Researcher: The target is the zinc-responsive transcriptional regulator from Haploplasma axanthum.

Target sequence: MQIGDLAKKTNKTIDTLRYYQSLGLIESKKKGKNYYFTTVDINIIEAIDIFKNIGLSLSDIKSIISLNNTNKSIDDYTIDELMSVKNILENCLDQNKKREENIKKSYLIINKMLEKLGDKIW

Starting minibinder: MKKKSFYFLLFVKALAAAGGEITDPELRKKLISFLERYLEILEESEGDFEKEKKMIREALEYLRKLQKQ

Here is the predicted structure of the unmutated complex.
Amino acid sequence: MQIGDLAKKTNKTIDTLRYYQSLGLIESKKKGKNYYFTTVDINIIEAIDIFKNIGLSLSDIKSIISLNNTNKSIDDYTIDELMSVKNILENCLDQNKKREENIKKSYLIINKMLEKLGDKIW
Amino acid sequence: MKKKSFYFLLFVKALAAAGGEITDPELRKKLISFLERYLEILEESEGDFEKEKKMIREALEYLRKLQKQ
């Protein structure tokens, strides 16, 4: 399928898909002079959406894709490969904990501001 | 495509196993759709993915039950 059809099927803009392509997250295939995408690319884009909702960055997702592009049987993953996945998830967790702390600080500040405004309204 | 890992296979296993922790119905629907397509890709693939297919089918069954609640 062409990139326009991929955009329609995935509810993405062509600019977003070009950006994913520039990052190496999706790749066009060649048939004669024509370049095309497949249902594998749809599946990758669906995965990107899910991973972003969980809190992974596109950089984290690219790292995961690079790790999983080895020519290994699924049963033959080494402890080092498992640790690499674990490290990506742990870093994501740490970044989300930092975001949560910042949101809590903002909540406290905003609540204090509302209290001060309430005092003056009386 | 030899036994080259399908994209995200290791993460797909972990995500499928943790799918019950997803409480957002829209995200769960997206996960179900992703796993259904991923399973179809594996079924059309050369190579032995029977263990992975079984795990994904079991995860889909569970996620579909949660989606009905």
């Amino acid at each position: 399928m062409q990139i326009g059809d991929l955009a329609k099927k995935t509810n993405k803009t062509i600019d977003t898909l070009r950006y994913y392509q520039s990052l190496g997250l999706i790749e066009s295939k060649k048939k004669g002079k024509n370049y095309y995408f497949t249902t594998v690319d749809i599946n990758i884009i669906e995965a990107i959406d899910i991973f972003k909702n969980i809190g992974l960055s596109l950089s984290d997702i690219k790292s995961i894709i690079s790790l999983n592009n080895t020519n290994k049987s699924i049963d033959d993953y080494t402890i080092d490969e498992l640790m690499s996945v674990k490290n990506i998830l742990e870093n994501c967790l740490d970044q989300n904990k930092k975001r949560e702390e910042n949101i809590k600080k903002s909540y406290l500040i905003i609540n204090k501001m509302l209290e001060k405004l309430g005092d003056k309204i009386w | 495509m030899k036994k080259k890992s399908f994209y995200f296979l290791l993460f797909v296993k972990a995500l499928a196993a943790a799918g019950g922790e997803i409480t957002d119905p829209e995200l769960r629907k997206k996960l179900i759709s992703f796993l259904e397509r991923y399973l179809e890709i594996l079924e059309e693939s050369e190579g032995d993915f029977e263990k992975e297919k079984k795990m994904i089918r079991e995860a889909l069954e569970y996620l579909r039950k949660l989606q009905k609640q």

Modeller: All structures and binding effects here are computed, not measured, and come from assessing the interfaces of predicted complexes.

Researcher: Take K to R at position 4 and Y to F at position 7, in the binder's first helix. K4 has no steady partner, and Y7 lies against the target's N69.

Modeller: That mutant ranks about level with the start, which remains the incumbent. R4 forms salt bridges to the target's E27 and D41, and F7 meets its I64, I65 and N68, without a net gain.

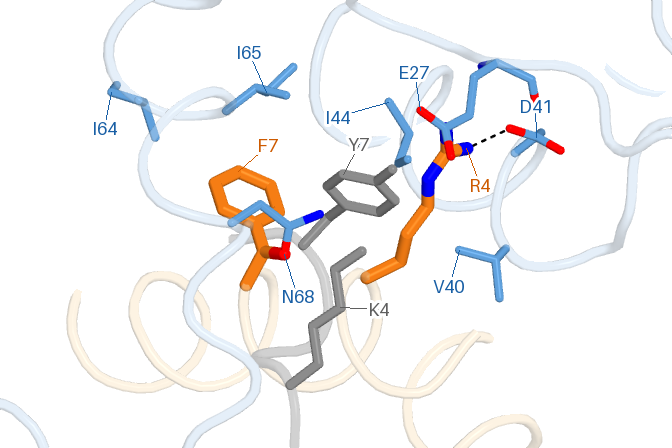
K to R at position 4 and Y to F at position 7 near target E27, D41, I64 and N68, with old side chains gray, new ones orange and target residues blue. These views use one predicted model apiece and draw its polar contacts as dashes; only those that persist from model to model count as bonds in the text.

Researcher: What about K to R at position 4 with L to R at position 9? Binder L9 rests on target I74.

Modeller: It scores far above the start and becomes the incumbent. R4 hydrogen-bonds to target N43, and R9 to the backbone of target T70 and K72. Since R4 brought no gain with F7, R9 plausibly matters, its long side chain offering hydrogen bonds to an exposed loop.

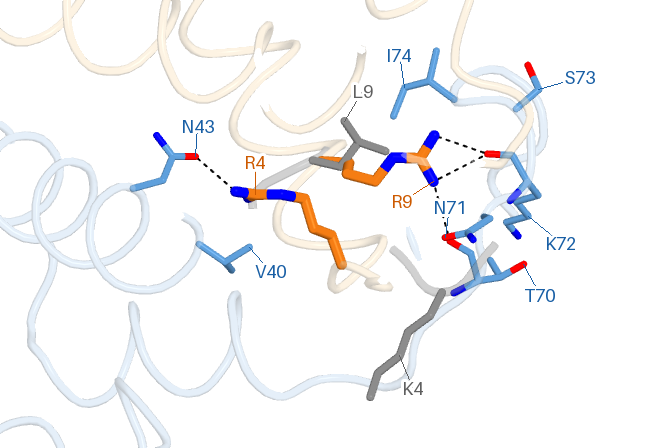
K to R at positions 4 and L to R at 9 near target N43, T70 and K72, with the old binder overlaid on the new pose.

Researcher: Next, Y to V at position 7, I to Q at 41 and E to M at 52. These touch the target's L67, E81, S84 and V85; V40 and N43; and I74, respectively.

Modeller: The mutant ranks far worse, and no reliable complex emerges, so contacts cannot say which substitution is responsible.

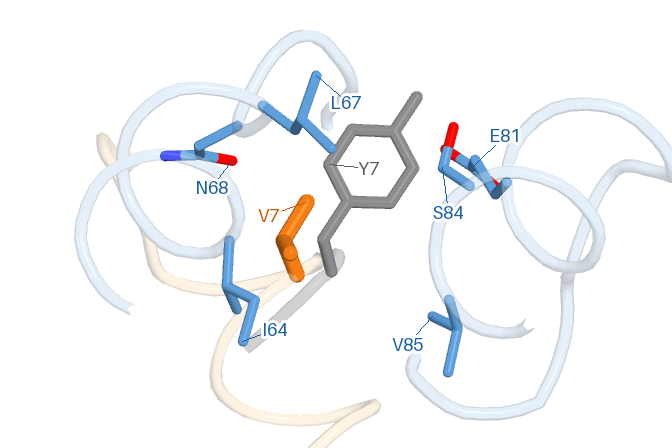
Y to V at position 7, with target L67, E81, S84 and V85.

Researcher: And L to M at position 10 with A to L at 14? L10 sits against target I74, Y77, E81 and V85, while A14 has no regular contact.

Modeller: This is a better predicted binder, and both substitutions carry forward. M10 keeps all those partners but I74, and L14 grazes target V85 and L89. Together they may fit this largely hydrophobic patch better.

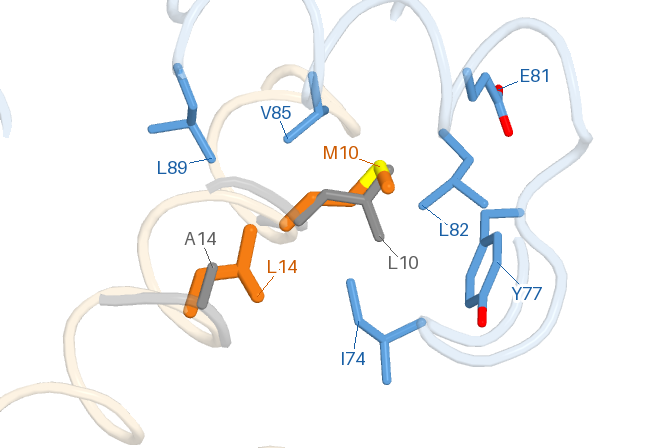
L to M at position 10 and A to L at 14, beside target Y77, V85 and L89.

Researcher: Consider Y to G at position 7 and K to A at 13. Y7 covers target I64, L67, N68, E81, S84 and V85, and K13 pairs with target D75.

Modeller: The pair is expected to hurt. G7 retains only faint contacts and the salt bridge disappears, perhaps with too little to compensate.

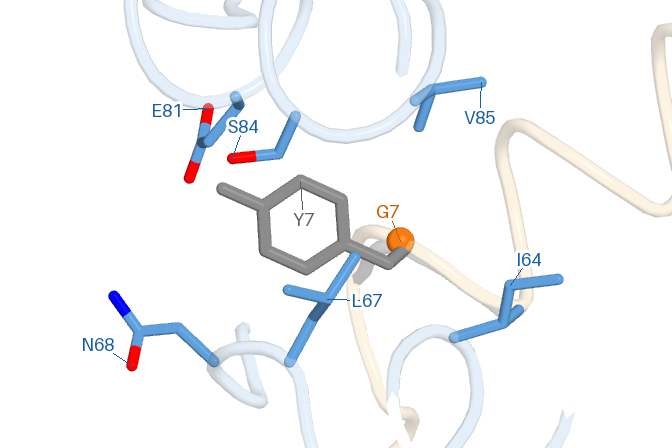
Y to G at position 7, with target I64, L67, N68 and V85.

Researcher: How about A to S at position 16, L to V at 31 and S to K at 33? A16 has no stable partner; in the second helix, L31 meets target I50 and S33 hydrogen-bonds to target E46.

Modeller: It scores above the incumbent and replaces it. S16 stays free, V31 keeps I50, and K33 only brushes E46. Lysine near glutamate may be favorable, but the contacts hardly explain the gain.

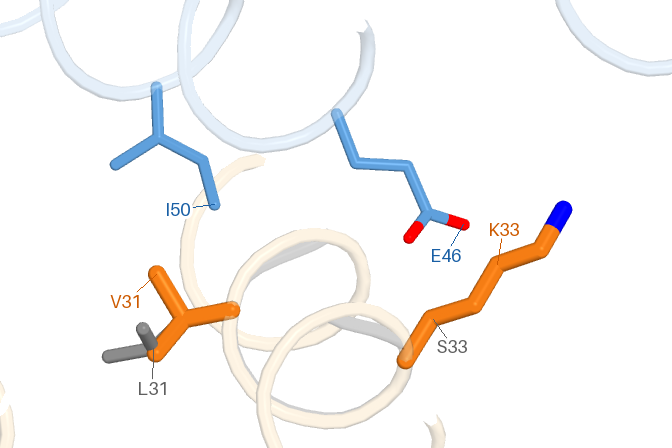
L to V at position 31 and S to K at 33, near target I50 and E46.

Researcher: Now F to L at position 6 and F to M at 34. F6 lies along target T70, K72, S73, I74, Y77 and E81. F34 contacts target N43, E46, A47 and I50.

Modeller: That makes a far poorer predicted binder. L6 keeps only Y77 and E81, and M34 loses its packing against N43, though the backbone hydrogen bond survives. Either site may need a broad aromatic ring.

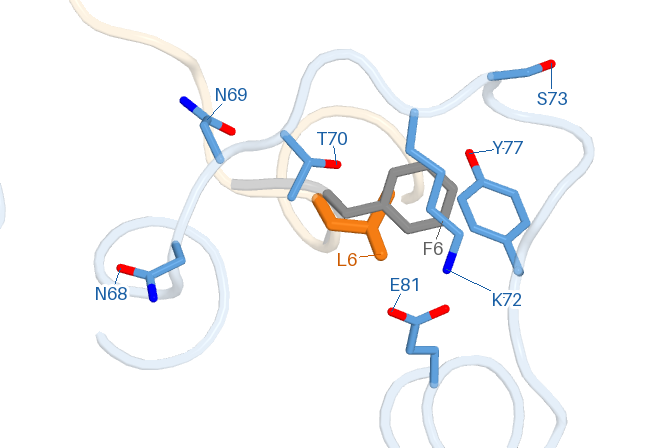
F to L at position 6, among target T70, K72, Y77 and E81.

Researcher: Suppose Y to G at position 7, F to L at 8 and E to D at 46. Y7 touches target I64, L67, E81, S84 and V85; F8 touches target A47, F51, I64 and I65; and the binder's loop residue E46 skims target N71.

Modeller: The mutant ranks better and is the new incumbent. The pose shifts: G7 makes a backbone hydrogen bond to target N68, L8 moves onto target N43 and I44, and R4 gains a salt bridge to target E27. D46 has no steady contact. Glycine was in a losing mutant earlier, so the smaller residues may work together to let the helix reseat.

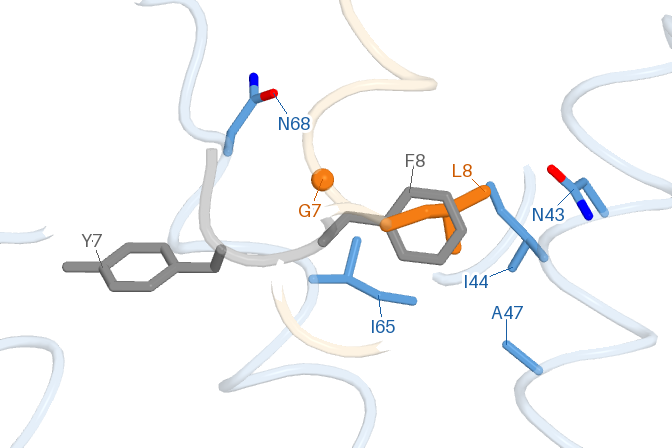
Y to G at position 7 and F to L at 8 near target N43, I44 and N68, with the old binder overlaid on the new pose.

Researcher: What of L to W at position 8, L to F at 15 and M to W at 55? L8 meets target N43 and I44, L15 meets target I50 and F51, and M55 grazes target I74.

Modeller: It scores far below the incumbent. W8 adds target A47, F15 keeps the same partners, and W55 loses contact. Binder R4 and S5 leave target V40, suggesting that the added bulk disturbs the helix's seating.

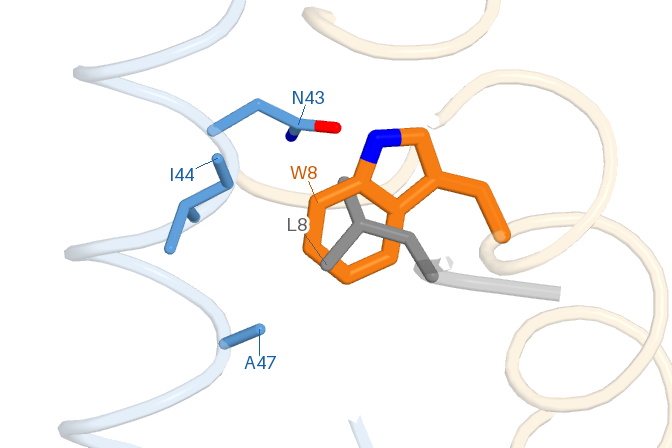
L to W at position 8, beside target N43, I44 and A47.

Researcher: Then K to E at position 30 and D to N at 48? K30 leans on target I50, and D48, in a loop, has no lasting contact.

Modeller: Predicted binding is essentially unchanged, so the incumbent stays. E30 still meets I50 and N48 remains free, so charge seems unimportant at these sites.

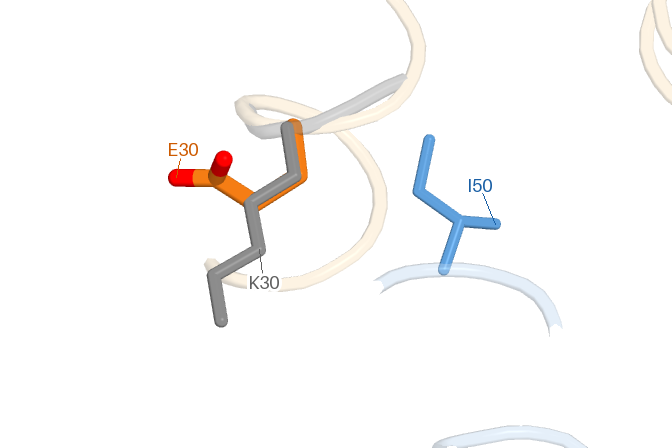
K to E at position 30, next to target I50.

Researcher: Take S to I at position 5, K to A at 13 and L to F at 27. They contact the target's V40; D75; and I50 and N53, respectively.

Modeller: The ranking is about the same, and nothing is kept. I5 only brushes V40, A13 gives up the salt bridge, and F27 adds target I54. That bridge may be dispensable, or the extra packing may offset its loss.

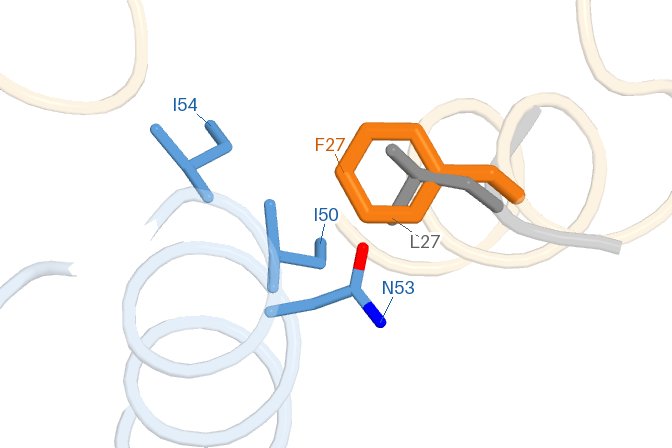
L to F at position 27, with target I50, N53 and I54.

Researcher: And L to F at position 8 with M to Y at 10? L8 sits on target N43 and I44, and M10 on target I64, Y77 and V85.

Modeller: These are expected to hurt greatly. F8 returns to target A47 and F51, Y10 trades I64 for target L82, and R4 loses its salt bridge to target D41. The rings probably unsettle the shifted pose.

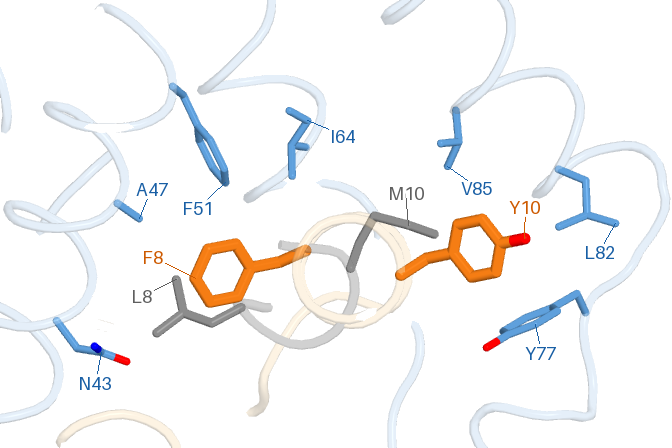
L to F at position 8 and M to Y at 10, near target A47, F51, Y77 and L82.

Researcher: Consider F to L at position 34 and Y to W at 38. Both have backbone hydrogen bonds with target N43, and F34 also covers target E46, A47 and I50.

Modeller: This mutant ranks far worse. Both hydrogen bonds go, L34 leaves N43, and W38 scarcely reaches it. Both replacements of F34 lose packing there, which hints that its ring matters, though neither came alone.

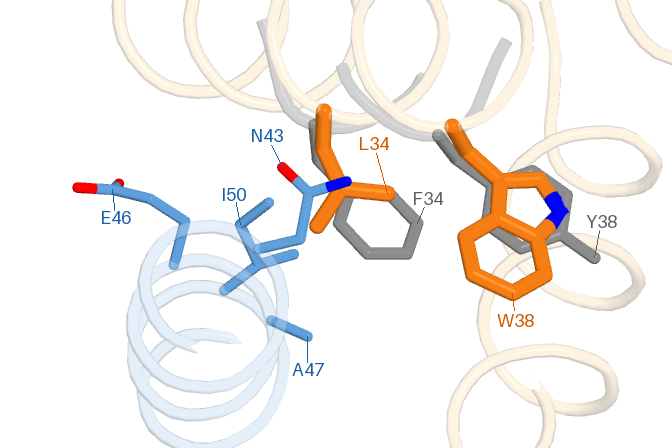
F to L at position 34 and Y to W at 38, facing target N43, E46, A47 and I50.

Researcher: What about F to L at position 6 with L to F at 8? F6 now rests on target N69 and T70, and L8 on target N43 and I44.

Modeller: It is a poorer predicted binder. F8 keeps its partners and adds target I65, but L6 loses steady contact. Leucine may be too short to reach the loop, or the ring at 8 may displace the helix.

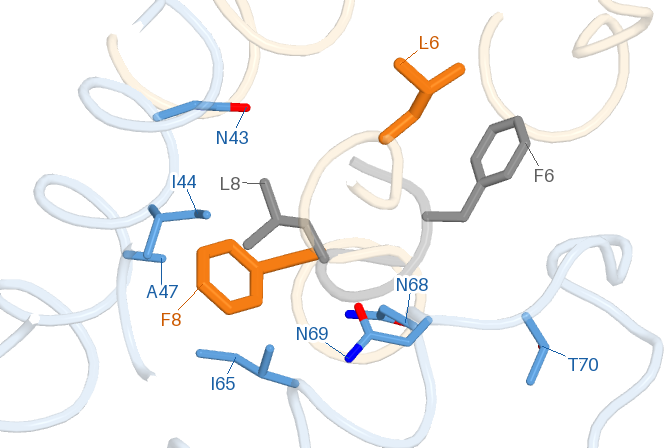
F to L at position 6 and L to F at 8, near target I44, I65, N69 and T70.

Researcher: Now R to H at position 9, V to I at 12 and L to V at 27. R9 hydrogen-bonds to the backbone of target N69 and N71. R9 and V12 both touch target I74, and L27 touches target I50 and N53.

Modeller: That scores below the incumbent. H9 lies against target I74 and Y77 without those hydrogen bonds, I12 keeps I74, and V27 loses I50. Shortening either 9 or 27 could be the cost.

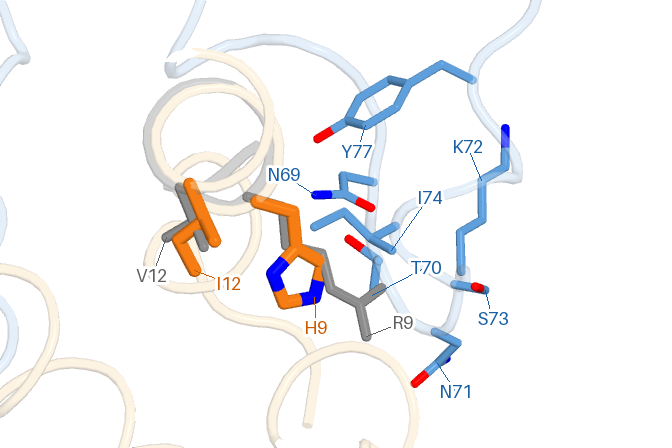
R to H at position 9 and V to I at 12, by target N69, N71, I74 and Y77.

Researcher: And R to H at position 9 with L to V at 15? R9 holds that same loop, and L15 meets target I50 and F51.

Modeller: It ranks worse. H9 again misses the loop's backbone, and V15 keeps only F51. Arginine's reach probably matters, although both histidine mutants also lose a contact with I50.

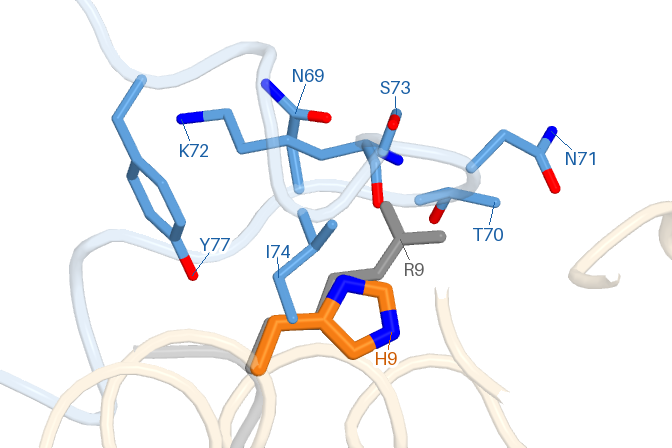
R to H at position 9, with target N69, N71, I74 and Y77.

Researcher: Which design is best overall?

Modeller: The mutant that introduced G7, L8 and D46, which also carries R4, R9, M10, L14, S16, V31 and K33. It is a far better predicted binder than the start, with a confidently modelled interface.

Final sequence: MKKRSFGLRMFVKLLSAAGGEITDPELRKKVIKFLERYLEILEESDGDFEKEKKMIREALEYLRKLQKQ

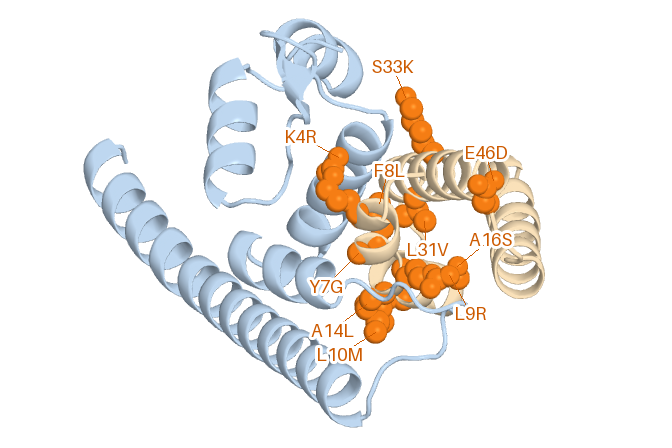
The final complex, with the target pale blue, the binder pale orange and side chains that differ from the start as orange spheres.

Researcher: What does this target want from a binder?

Modeller: The predictions favor a first helix with hydrophobic M10, F11, L14 and L15 against the target surface spanning I50, F51, I64, V85 and L89. Around that core, binder R9 hydrogen-bonds to the target's loop at N69 and N71, F6 rests on the same loop, and R4 pairs with target E27 and D41. Glycine at 7 is favored in the company of leucine at 8. On the second helix, binder F34 and Y38 engage target N43, and R37 pairs with target E46.

The predictions disfavor mutants that restore a ring at 8, shorten R9, or remove the rings at 6 or 34. Substitutions always came in groups, so these preferences for individual positions are inferences.